# Redesigning a Nanobody Against a MobA/VirD2-like Nuclease Domain

The target is a MobA/VirD2-like nuclease domain-containing protein from Bacteroidales.

Target sequence (possibly one domain of the protein): MIAKIIKGSGFRGVINYILDPRKGAELIDSSGVRTDCISHIAQSFIDQTELNPRVSKVVGHISLSFSAQDSSKLSNEWMGQIAREYMEKMGIKDTQYIIRRHFDKEHPHVHIAFNRIDNNGKTISDRNDRSQK

Starting nanobody, numbered sequentially from its first residue: QVQLQESGGGLVQPGGSLRLSCAASGSISDFLFIGWYRQPPGKQREWVATIFGLGTLKYADSVKGRFAISRDNAKNTVYLQMNDLKPEDTAVYYCNALDLDGESWGQGTQVTVSS

Predicted starting complex, target first:
Amino acid sequence: MIAKIIKGSGFRGVINYILDPRKGAELIDSSGVRTDCISHIAQSFIDQTELNPRVSKVVGHISLSFSAQDSSKLSNEWMGQIAREYMEKMGIKDTQYIIRRHFDKEHPHVHIAFNRIDNNGKTISDRNDRSQK
Amino acid sequence: QVQLQESGGGLVQPGGSLRLSCAASGSISDFLFIGWYRQPPGKQREWVATIFGLGTLKYADSVKGRFAISRDNAKNTVYLQMNDLKPEDTAVYYCNALDLDGESWGQGTQVTVSS
């Protein structure tokens, strides 16, 4: 498994990227957001950023990529569980997120968008230096 | 890197039981998952069972109801209880884990089910 994490300032862009129907994508899981349409997903994230309006880098975006050799054994449920475990280990909890599988590459991969402003208005730490070693 | 060491393999008659252990050099509470693969003679390595860090259990269809995975966080050890063993369960069993630093494998333990 390879993990990449990127911070950003605008939810509409990242949500449009992750939910692009041309990628053959499936929503695996979500927390704290309305999922009836793309605009409501993005607005759910944006509304929570107002709990701490001083923070500019409010977007967390994680890409998890798996070996193509494991592709026949990796279910949406299994990849969703790994994504939730990854978030827990990285201290990403008590916040809004979505997890979506993409099919635009040969290897299995998922994208996570999460709010760096948590449900209590606190900023989630950006400590992921282990993945950059 | 985390070091993984399997033990508990051996020769057993059909219908018998074995418990495999996987001891980790680090805290198993840090794993995203830990589990077991096996390589039967002349075949490719196949997945057996996994326990996720938050407690979810997953099993291959061929072992459901006969095998049980468990852990002891205080001992940094994961167990595979294998019941009702069949000749088809003969393989080298490997412990496998994923943490934030990457994937780790043990050296394997032989299980032989023979009359």

Every structure and binding effect described here is a computer prediction, and none has been checked at the bench.

## Round 1: L32V + F33M

Problem: Two neighbours in the binder's CDR1 change together. Leu32 packs against the target's Glu85 and Lys89, while Phe33 packs against its Trp78 and Ile82. Suppose L32V + F33M were introduced into the binder. What would happen to its predicted binding?

Solution: It would likely weaken, so the starting design remains the template. The model gives no reliable placement for the variant, so its new contacts can't be read. One possible reason is lost bulk and aromaticity: Val is smaller than Leu, and Met has no ring. The two effects can't be separated.

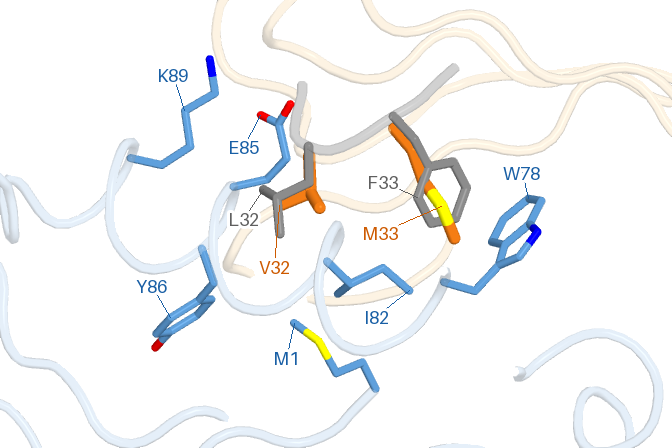
L32V + F33M in the binder (old side chains gray, new ones orange), with target residues Met1, Trp78, Ile82, Glu85, Tyr86 and Lys89 in blue. Each close-up shows one of several predicted models, with close polar atoms joined by dashes; some don't hold up in repeat predictions, and the text doesn't count them.

## Round 2: F33Y + L98Q

Problem: The binder's Phe33 in CDR1 packs on the target's Trp78 and Ile82. Leu98, in CDR3, packs on the target's Met1. After F33Y + L98Q, how well is this binder predicted to bind?

Solution: Probably far better than before, and both mutations enter the template. Tyr33 keeps the packing and adds a hydrogen bond to Lys73. The Gln98 side chain still packs on Met1 and also hydrogen-bonds to its backbone. Elsewhere, binder Leu32 now reaches Ile82, Tyr37 hydrogen-bonds to Asp70, and Trp47 packs on Lys73. The added polar contacts plausibly help, but this round can't say which mutation matters more.

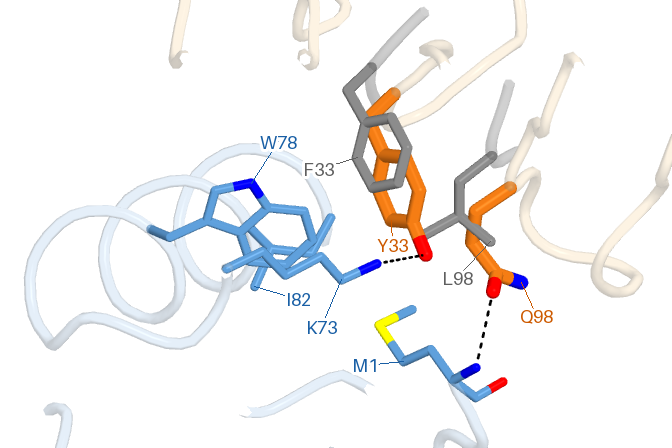
F33Y + L98Q in the binder, with target residues Met1, Lys73, Trp78 and Ile82.

## Round 3: K58L

Problem: Lys58 sits in the binder's CDR2. In the starting design it paired with the target's Glu77 and packed on Trp78; in the current template's model only the Trp78 packing remains. Would K58L strengthen how the binder is predicted to grip the target?

Solution: Yes, it is expected to strengthen binding, and Leu58 joins the template. It packs on both Glu77 and Trp78, and binder Thr56 gains a hydrogen bond to Gln81. A likely reason is that a nonpolar side chain suits the broad, greasy face of Trp78 better than a charged one.

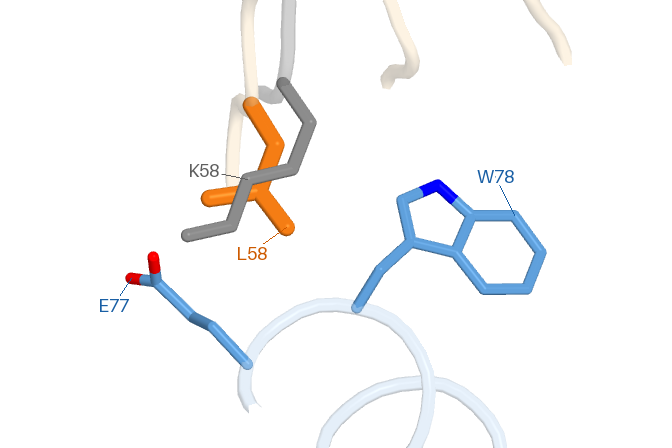
K58L in the binder, with target residues Glu77 and Trp78.

## Round 4: L54E + L58N

Problem: Both positions are in CDR2. Leu54 packs on the target's Glu85 and Glu88, and its backbone hydrogen-bonds to Glu85. Leu58 packs on Glu77 and Trp78. True or false: the L54E + L58N variant is predicted to bind the target less tightly than the template does.

Solution: True, it is predicted to bind far less tightly, and the template is unchanged. The variant has no dependable modelled pose. Glu54 would put a negative charge beside two target glutamates, which probably hurts, though the polar Asn58 may share the blame.

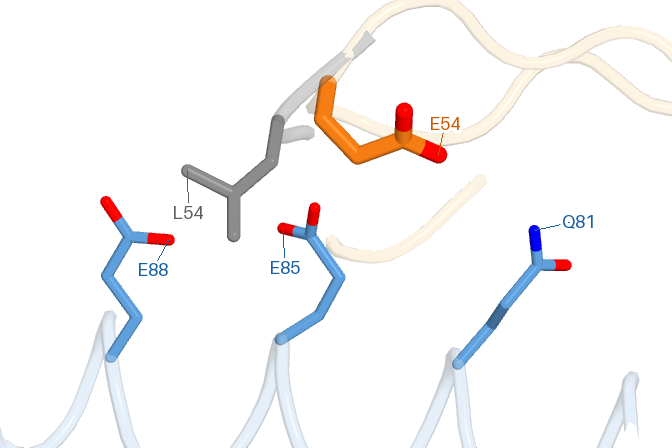
L54E in the binder, with target residues Gln81, Glu85 and Glu88.

## Round 5: Q98M

Problem: This mutation revisits CDR3 position 98 on its own. The binder's Gln98 side chain packs on the target's Met1 and hydrogen-bonds to its backbone. Suppose Q98M were introduced into the binder. What would happen to its predicted binding?

Solution: It would probably weaken, so Gln98 stays. Met98 still packs on Met1, but the hydrogen bond is gone, as expected for a side chain that can't replace Gln's polar group. That loss is the likeliest reason.

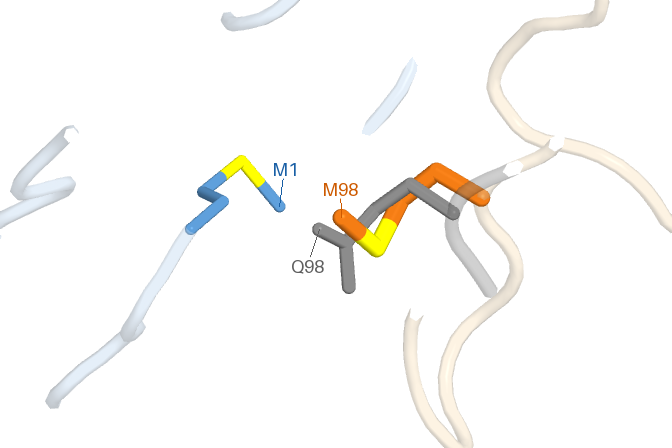
Q98M in the binder, with target residue Met1.

## Round 6: Y33L

Problem: Tyr33 in the binder's CDR1 hydrogen-bonds to the target's Lys73 and packs on Trp78 and Ile82. After Y33L, how well is this binder predicted to bind?

Solution: Probably less well than before, so Tyr33 is kept. Leu33 still packs on Trp78 and Ile82 but makes no hydrogen bond to Lys73. That missing contact is the visible difference, though it may not be the whole explanation.

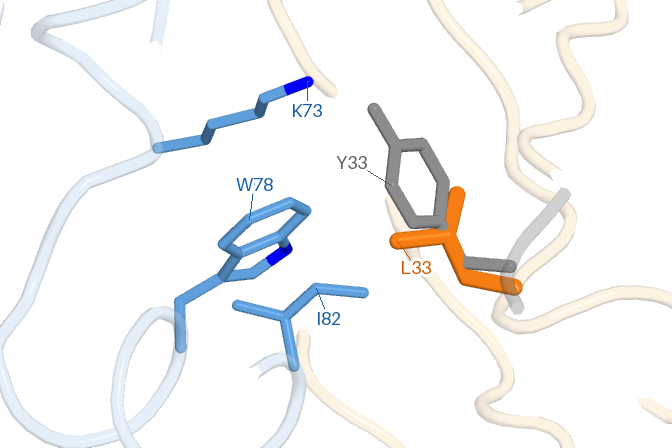
Y33L in the binder, with target residues Lys73, Trp78 and Ile82.

## Round 7: F52Y + L100Y

Problem: Phe52, in CDR2, packs on the target's Trp78, Gln81, Ile82 and Glu85. Leu100, in CDR3, packs on Tyr86, Lys89 and Met90. Would F52Y + L100Y strengthen the binder's predicted grip?

Solution: No, it is expected to weaken the grip severely, and neither mutation is adopted. The model can't settle on a pose. Tyr is more polar than Phe and bulkier than Leu, so either site could be poorly served; the pair doesn't reveal which.

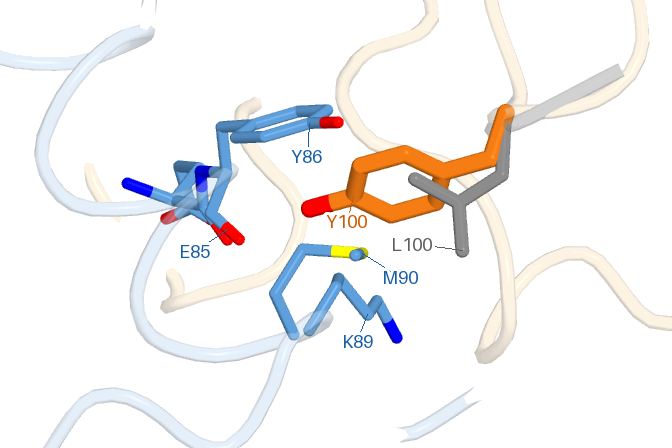
L100Y in the binder, laid onto the earlier design's pose, with target residues Glu85, Tyr86, Lys89 and Met90.

## Round 8: F52S

Problem: Here CDR2 position 52 changes alone. The binder's Phe52 packs on the target's Trp78, Gln81, Ile82 and Glu85. True or false: the F52S variant is predicted to bind the target less tightly than the template does.

Solution: True, it is predicted to bind much less tightly, and Phe52 remains. No trustworthy pose emerges. Ser is small and polar, so it probably can't replace the large nonpolar surface that Phe offers to four target residues.

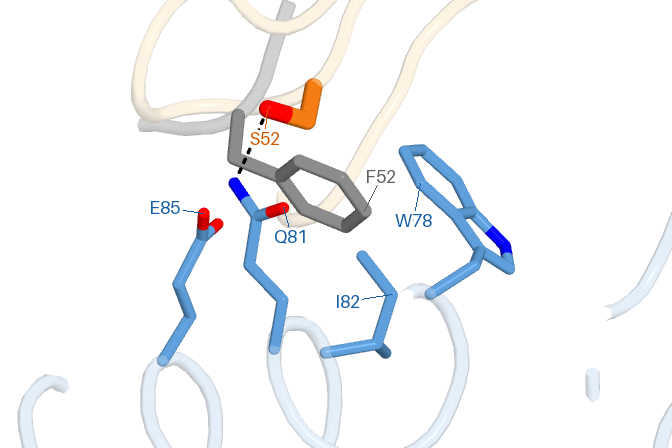
F52S in the binder, with target residues Trp78, Gln81, Ile82 and Glu85.

## Round 9: F31L

Problem: Phe31 in the binder's CDR1 only grazes the target's Lys89. Suppose F31L were introduced into the binder. What would happen to its predicted binding?

Solution: Probably little change at all, and the template keeps Phe31. Leu31 makes only slight contact with Glu85 and Lys89. With so little contact before or after, a near-neutral result is unsurprising.

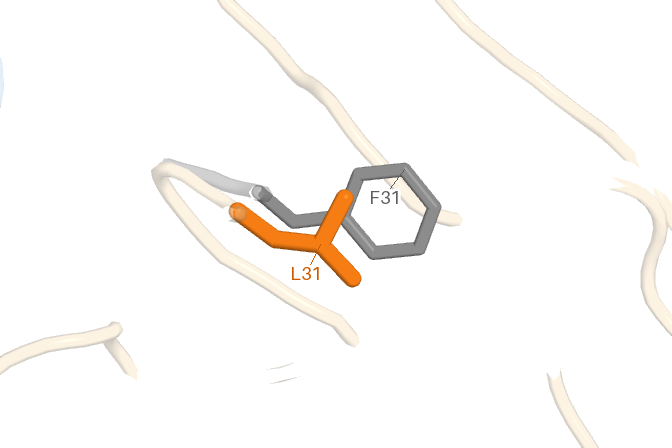
F31L in the binder; no target residue is close enough to be drawn.

## Round 10: Y33V + G55E

Problem: Tyr33, in CDR1, hydrogen-bonds to the target's Lys73 and packs on Trp78 and Ile82. Gly55, in CDR2, makes only marginal contact with Glu85. After Y33V + G55E, how well is this binder predicted to bind?

Solution: Probably far less well than before, so both original residues stay. The variant's pose is too uncertain to interpret. Glu55 would bring a negative charge near the target's Glu85, a plausible source of repulsion, but Y33V could also contribute.

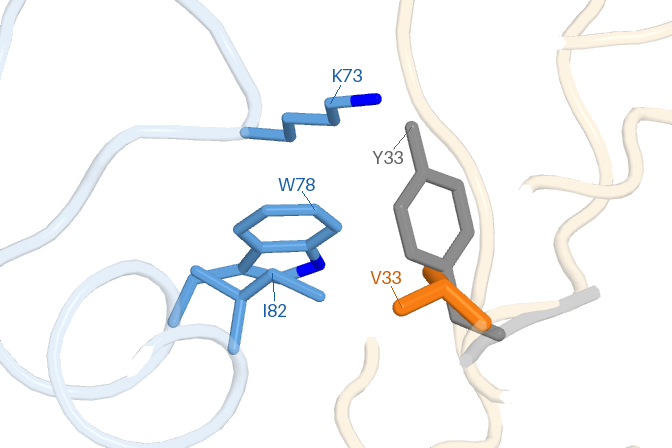
Y33V in the binder, laid onto the earlier design's pose, with target residues Lys73, Trp78 and Ile82.

## Round 11: L100Q

Problem: Leu100 in the binder's CDR3 packs on the target's Tyr86, Lys89 and Met90. This time it changes alone. Would L100Q strengthen the binder's predicted grip?

Solution: No, it is predicted to weaken the grip, and Leu100 is retained. Gln100 just brushes Lys89, Arg130, Gln132 and Lys133, and the hydrogen bond from binder Ser29's backbone to Lys89 disappears. Swapping a nonpolar side chain for a polar one probably costs the packing here.

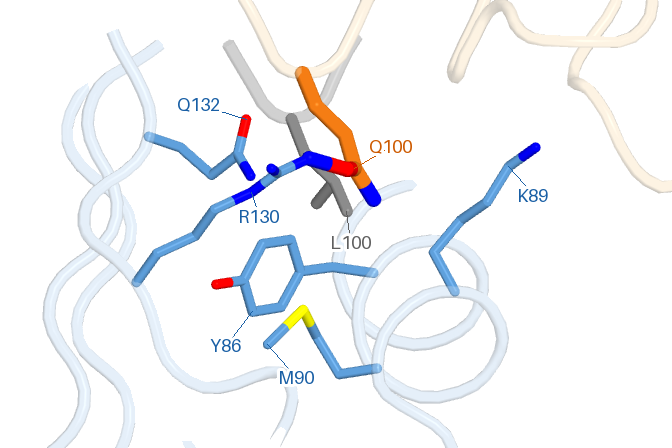
L100Q in the binder, with target residues Tyr86, Lys89, Met90, Arg130 and Gln132.

## Round 12: Y33A

Problem: Tyr33 in the binder's CDR1 still hydrogen-bonds to the target's Lys73 and packs on Trp78 and Ile82. True or false: the Y33A variant is predicted to bind the target less tightly than the template does.

Solution: False; predicted binding is roughly equal, and the template keeps Tyr33. Ala33 makes only faint contact with Ile82, and binder Thr56 loses its hydrogen bond to Gln81. The contacts don't explain why so much can vanish at so little predicted cost.

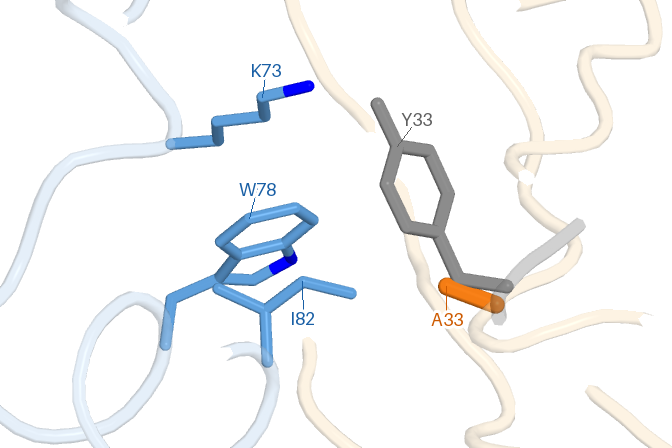
Y33A in the binder, with target residues Lys73, Trp78 and Ile82.

## Round 13: N96D

Problem: Asn96 in the binder's CDR3 lies near the target's Lys73 but scarcely touches it. Suppose N96D were introduced into the binder. What would happen to its predicted binding?

Solution: Probably little change, so Asn96 stays. Asp96 does form a salt bridge with Lys73, as opposite charges should. Perhaps the gain is offset by the cost of stripping water from both charges.

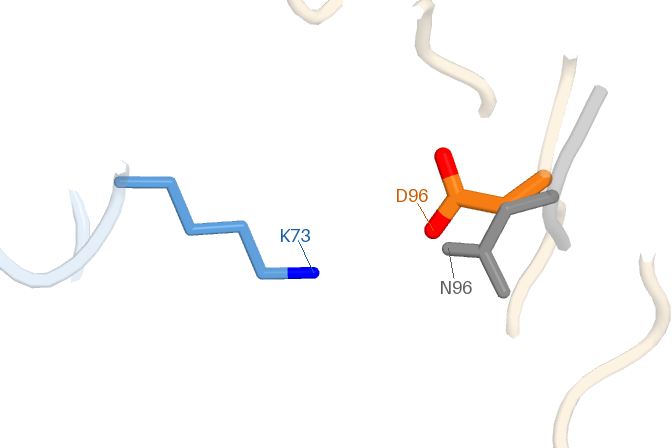
N96D in the binder, with target residue Lys73.

## Round 14: F52T + N96Y

Problem: The binder's Phe52, in CDR2, packs on the target's Trp78, Gln81, Ile82 and Glu85. Asn96, in CDR3, has only slight contact with Lys73. After F52T + N96Y, how well is this binder predicted to bind?

Solution: Probably much less well than before, and the template stands. The modelled pose can't be relied on. Thr is smaller and more polar than Phe, which likely matters, but the effect of the bulkier Tyr96 isn't isolated.

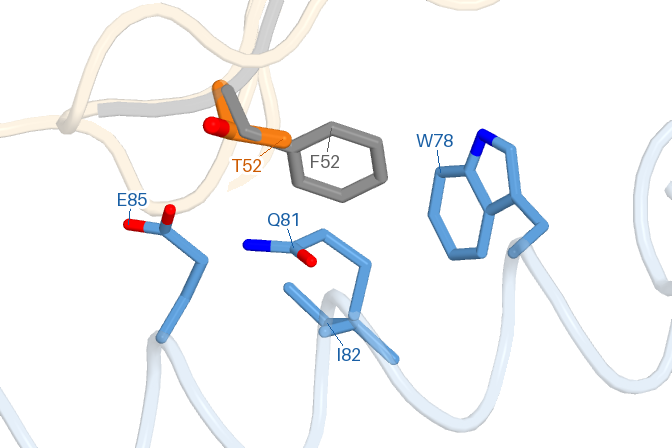
F52T in the binder, laid onto the earlier design's pose, with target residues Trp78, Gln81, Ile82 and Glu85.

## Round 15: Y33N + F52W

Problem: Tyr33, in CDR1, hydrogen-bonds to the target's Lys73 and packs on Trp78 and Ile82. Phe52, in CDR2, packs on Trp78, Gln81, Ile82 and Glu85. Would Y33N + F52W strengthen the binder's predicted grip?

Solution: No, it is expected to weaken the grip greatly, so neither mutation is carried forward. Again there is no dependable pose. Trp is aromatic but larger than Phe, so it may not fit the same space; Asn33 may also be at fault.

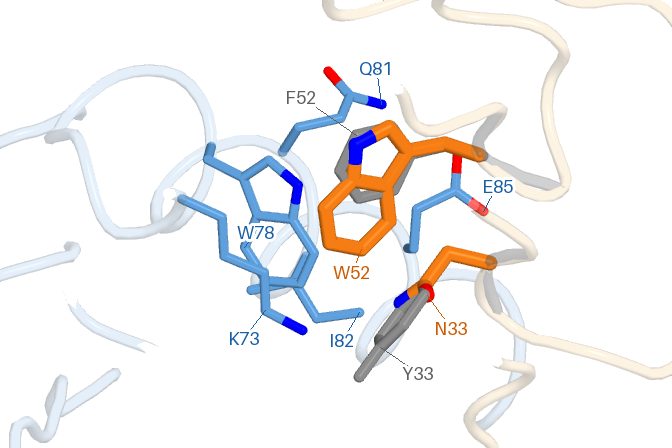
Y33N + F52W in the binder, laid onto the earlier design's pose, with target residues Lys73, Trp78, Gln81, Ile82 and Glu85.

## Round 16: F31I + L58R

Problem: Phe31, in CDR1, barely meets the target's Lys89. Leu58, in CDR2, packs on Glu77 and Trp78. True or false: the F31I + L58R variant is predicted to bind the target less tightly than the template does.

Solution: True, it is predicted to bind less tightly, and the template is unchanged. Ile31 still has only slight contact with Lys89, while Arg58 packs on Trp78 but no longer on Glu77. A charged side chain may suit this nonpolar contact less well than Leu, though the mutations were not tested apart.

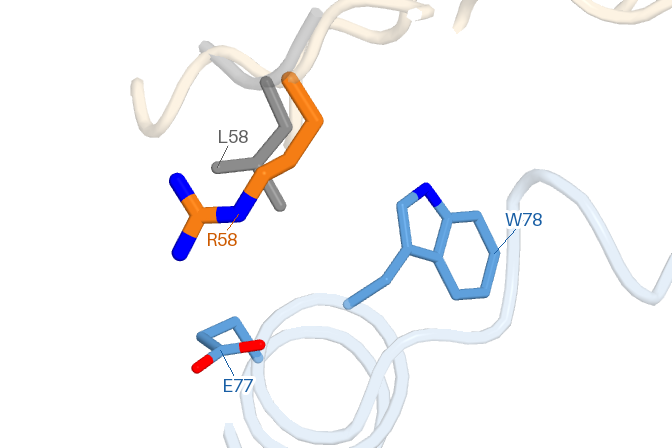
L58R in the binder, with target residues Glu77 and Trp78.

## The best design

The best predicted binder is the template from round 3, carrying F33Y + L98Q + K58L. It is predicted to bind far better than the starting design, with moderate confidence in its modelled interface.

Final nanobody sequence: QVQLQESGGGLVQPGGSLRLSCAASGSISDFLYIGWYRQPPGKQREWVATIFGLGTLLYADSVKGRFAISRDNAKNTVYLQMNDLKPEDTAVYYCNAQDLDGESWGQGTQVTVSS

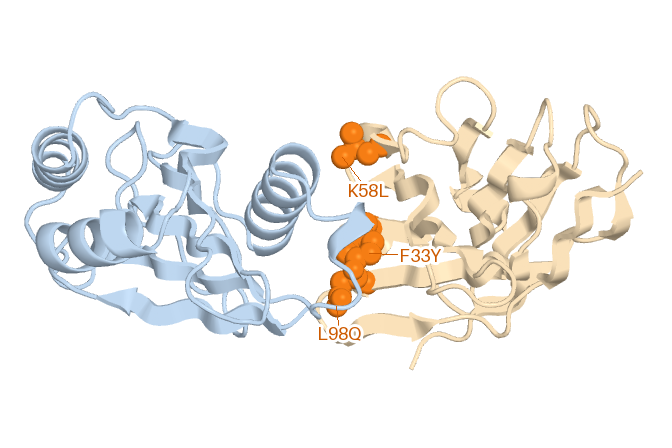
The whole final complex, with the target pale blue, the binder pale orange, and the side chains that differ from the start shown as orange spheres.

## What this target wants from a binder

The predictions favor a nonpolar core in CDR2. Phe52 is the clearest requirement: Ser alone is severely damaging, and Tyr, Thr and Trp also fail, though each came with a second mutation. At position 58, Leu is favored over Lys, and the paired tests with Asn and Arg point the same way.

In CDR3, they favor a nonpolar Leu100 against Tyr86, Lys89 and Met90, and a side chain at position 98 that can both pack on Met1 and hydrogen-bond to its backbone. Gln does both; Leu and Met only pack.

Position 33 is less clear. Tyr is a sound choice, yet Ala is predicted to do about as well and Leu worse, so no simple rule fits. Position 31 tolerates Leu, and a new salt bridge from position 96 to Lys73 brings no clear gain.

Avoid adding negative charge near Glu85 and Glu88: both mutations that did so, L54E and G55E, came out far worse, although each had a partner. Binder Glu103 already sits close to the target's Asp70, a like-charge pairing that remains untested and could be worth exploring.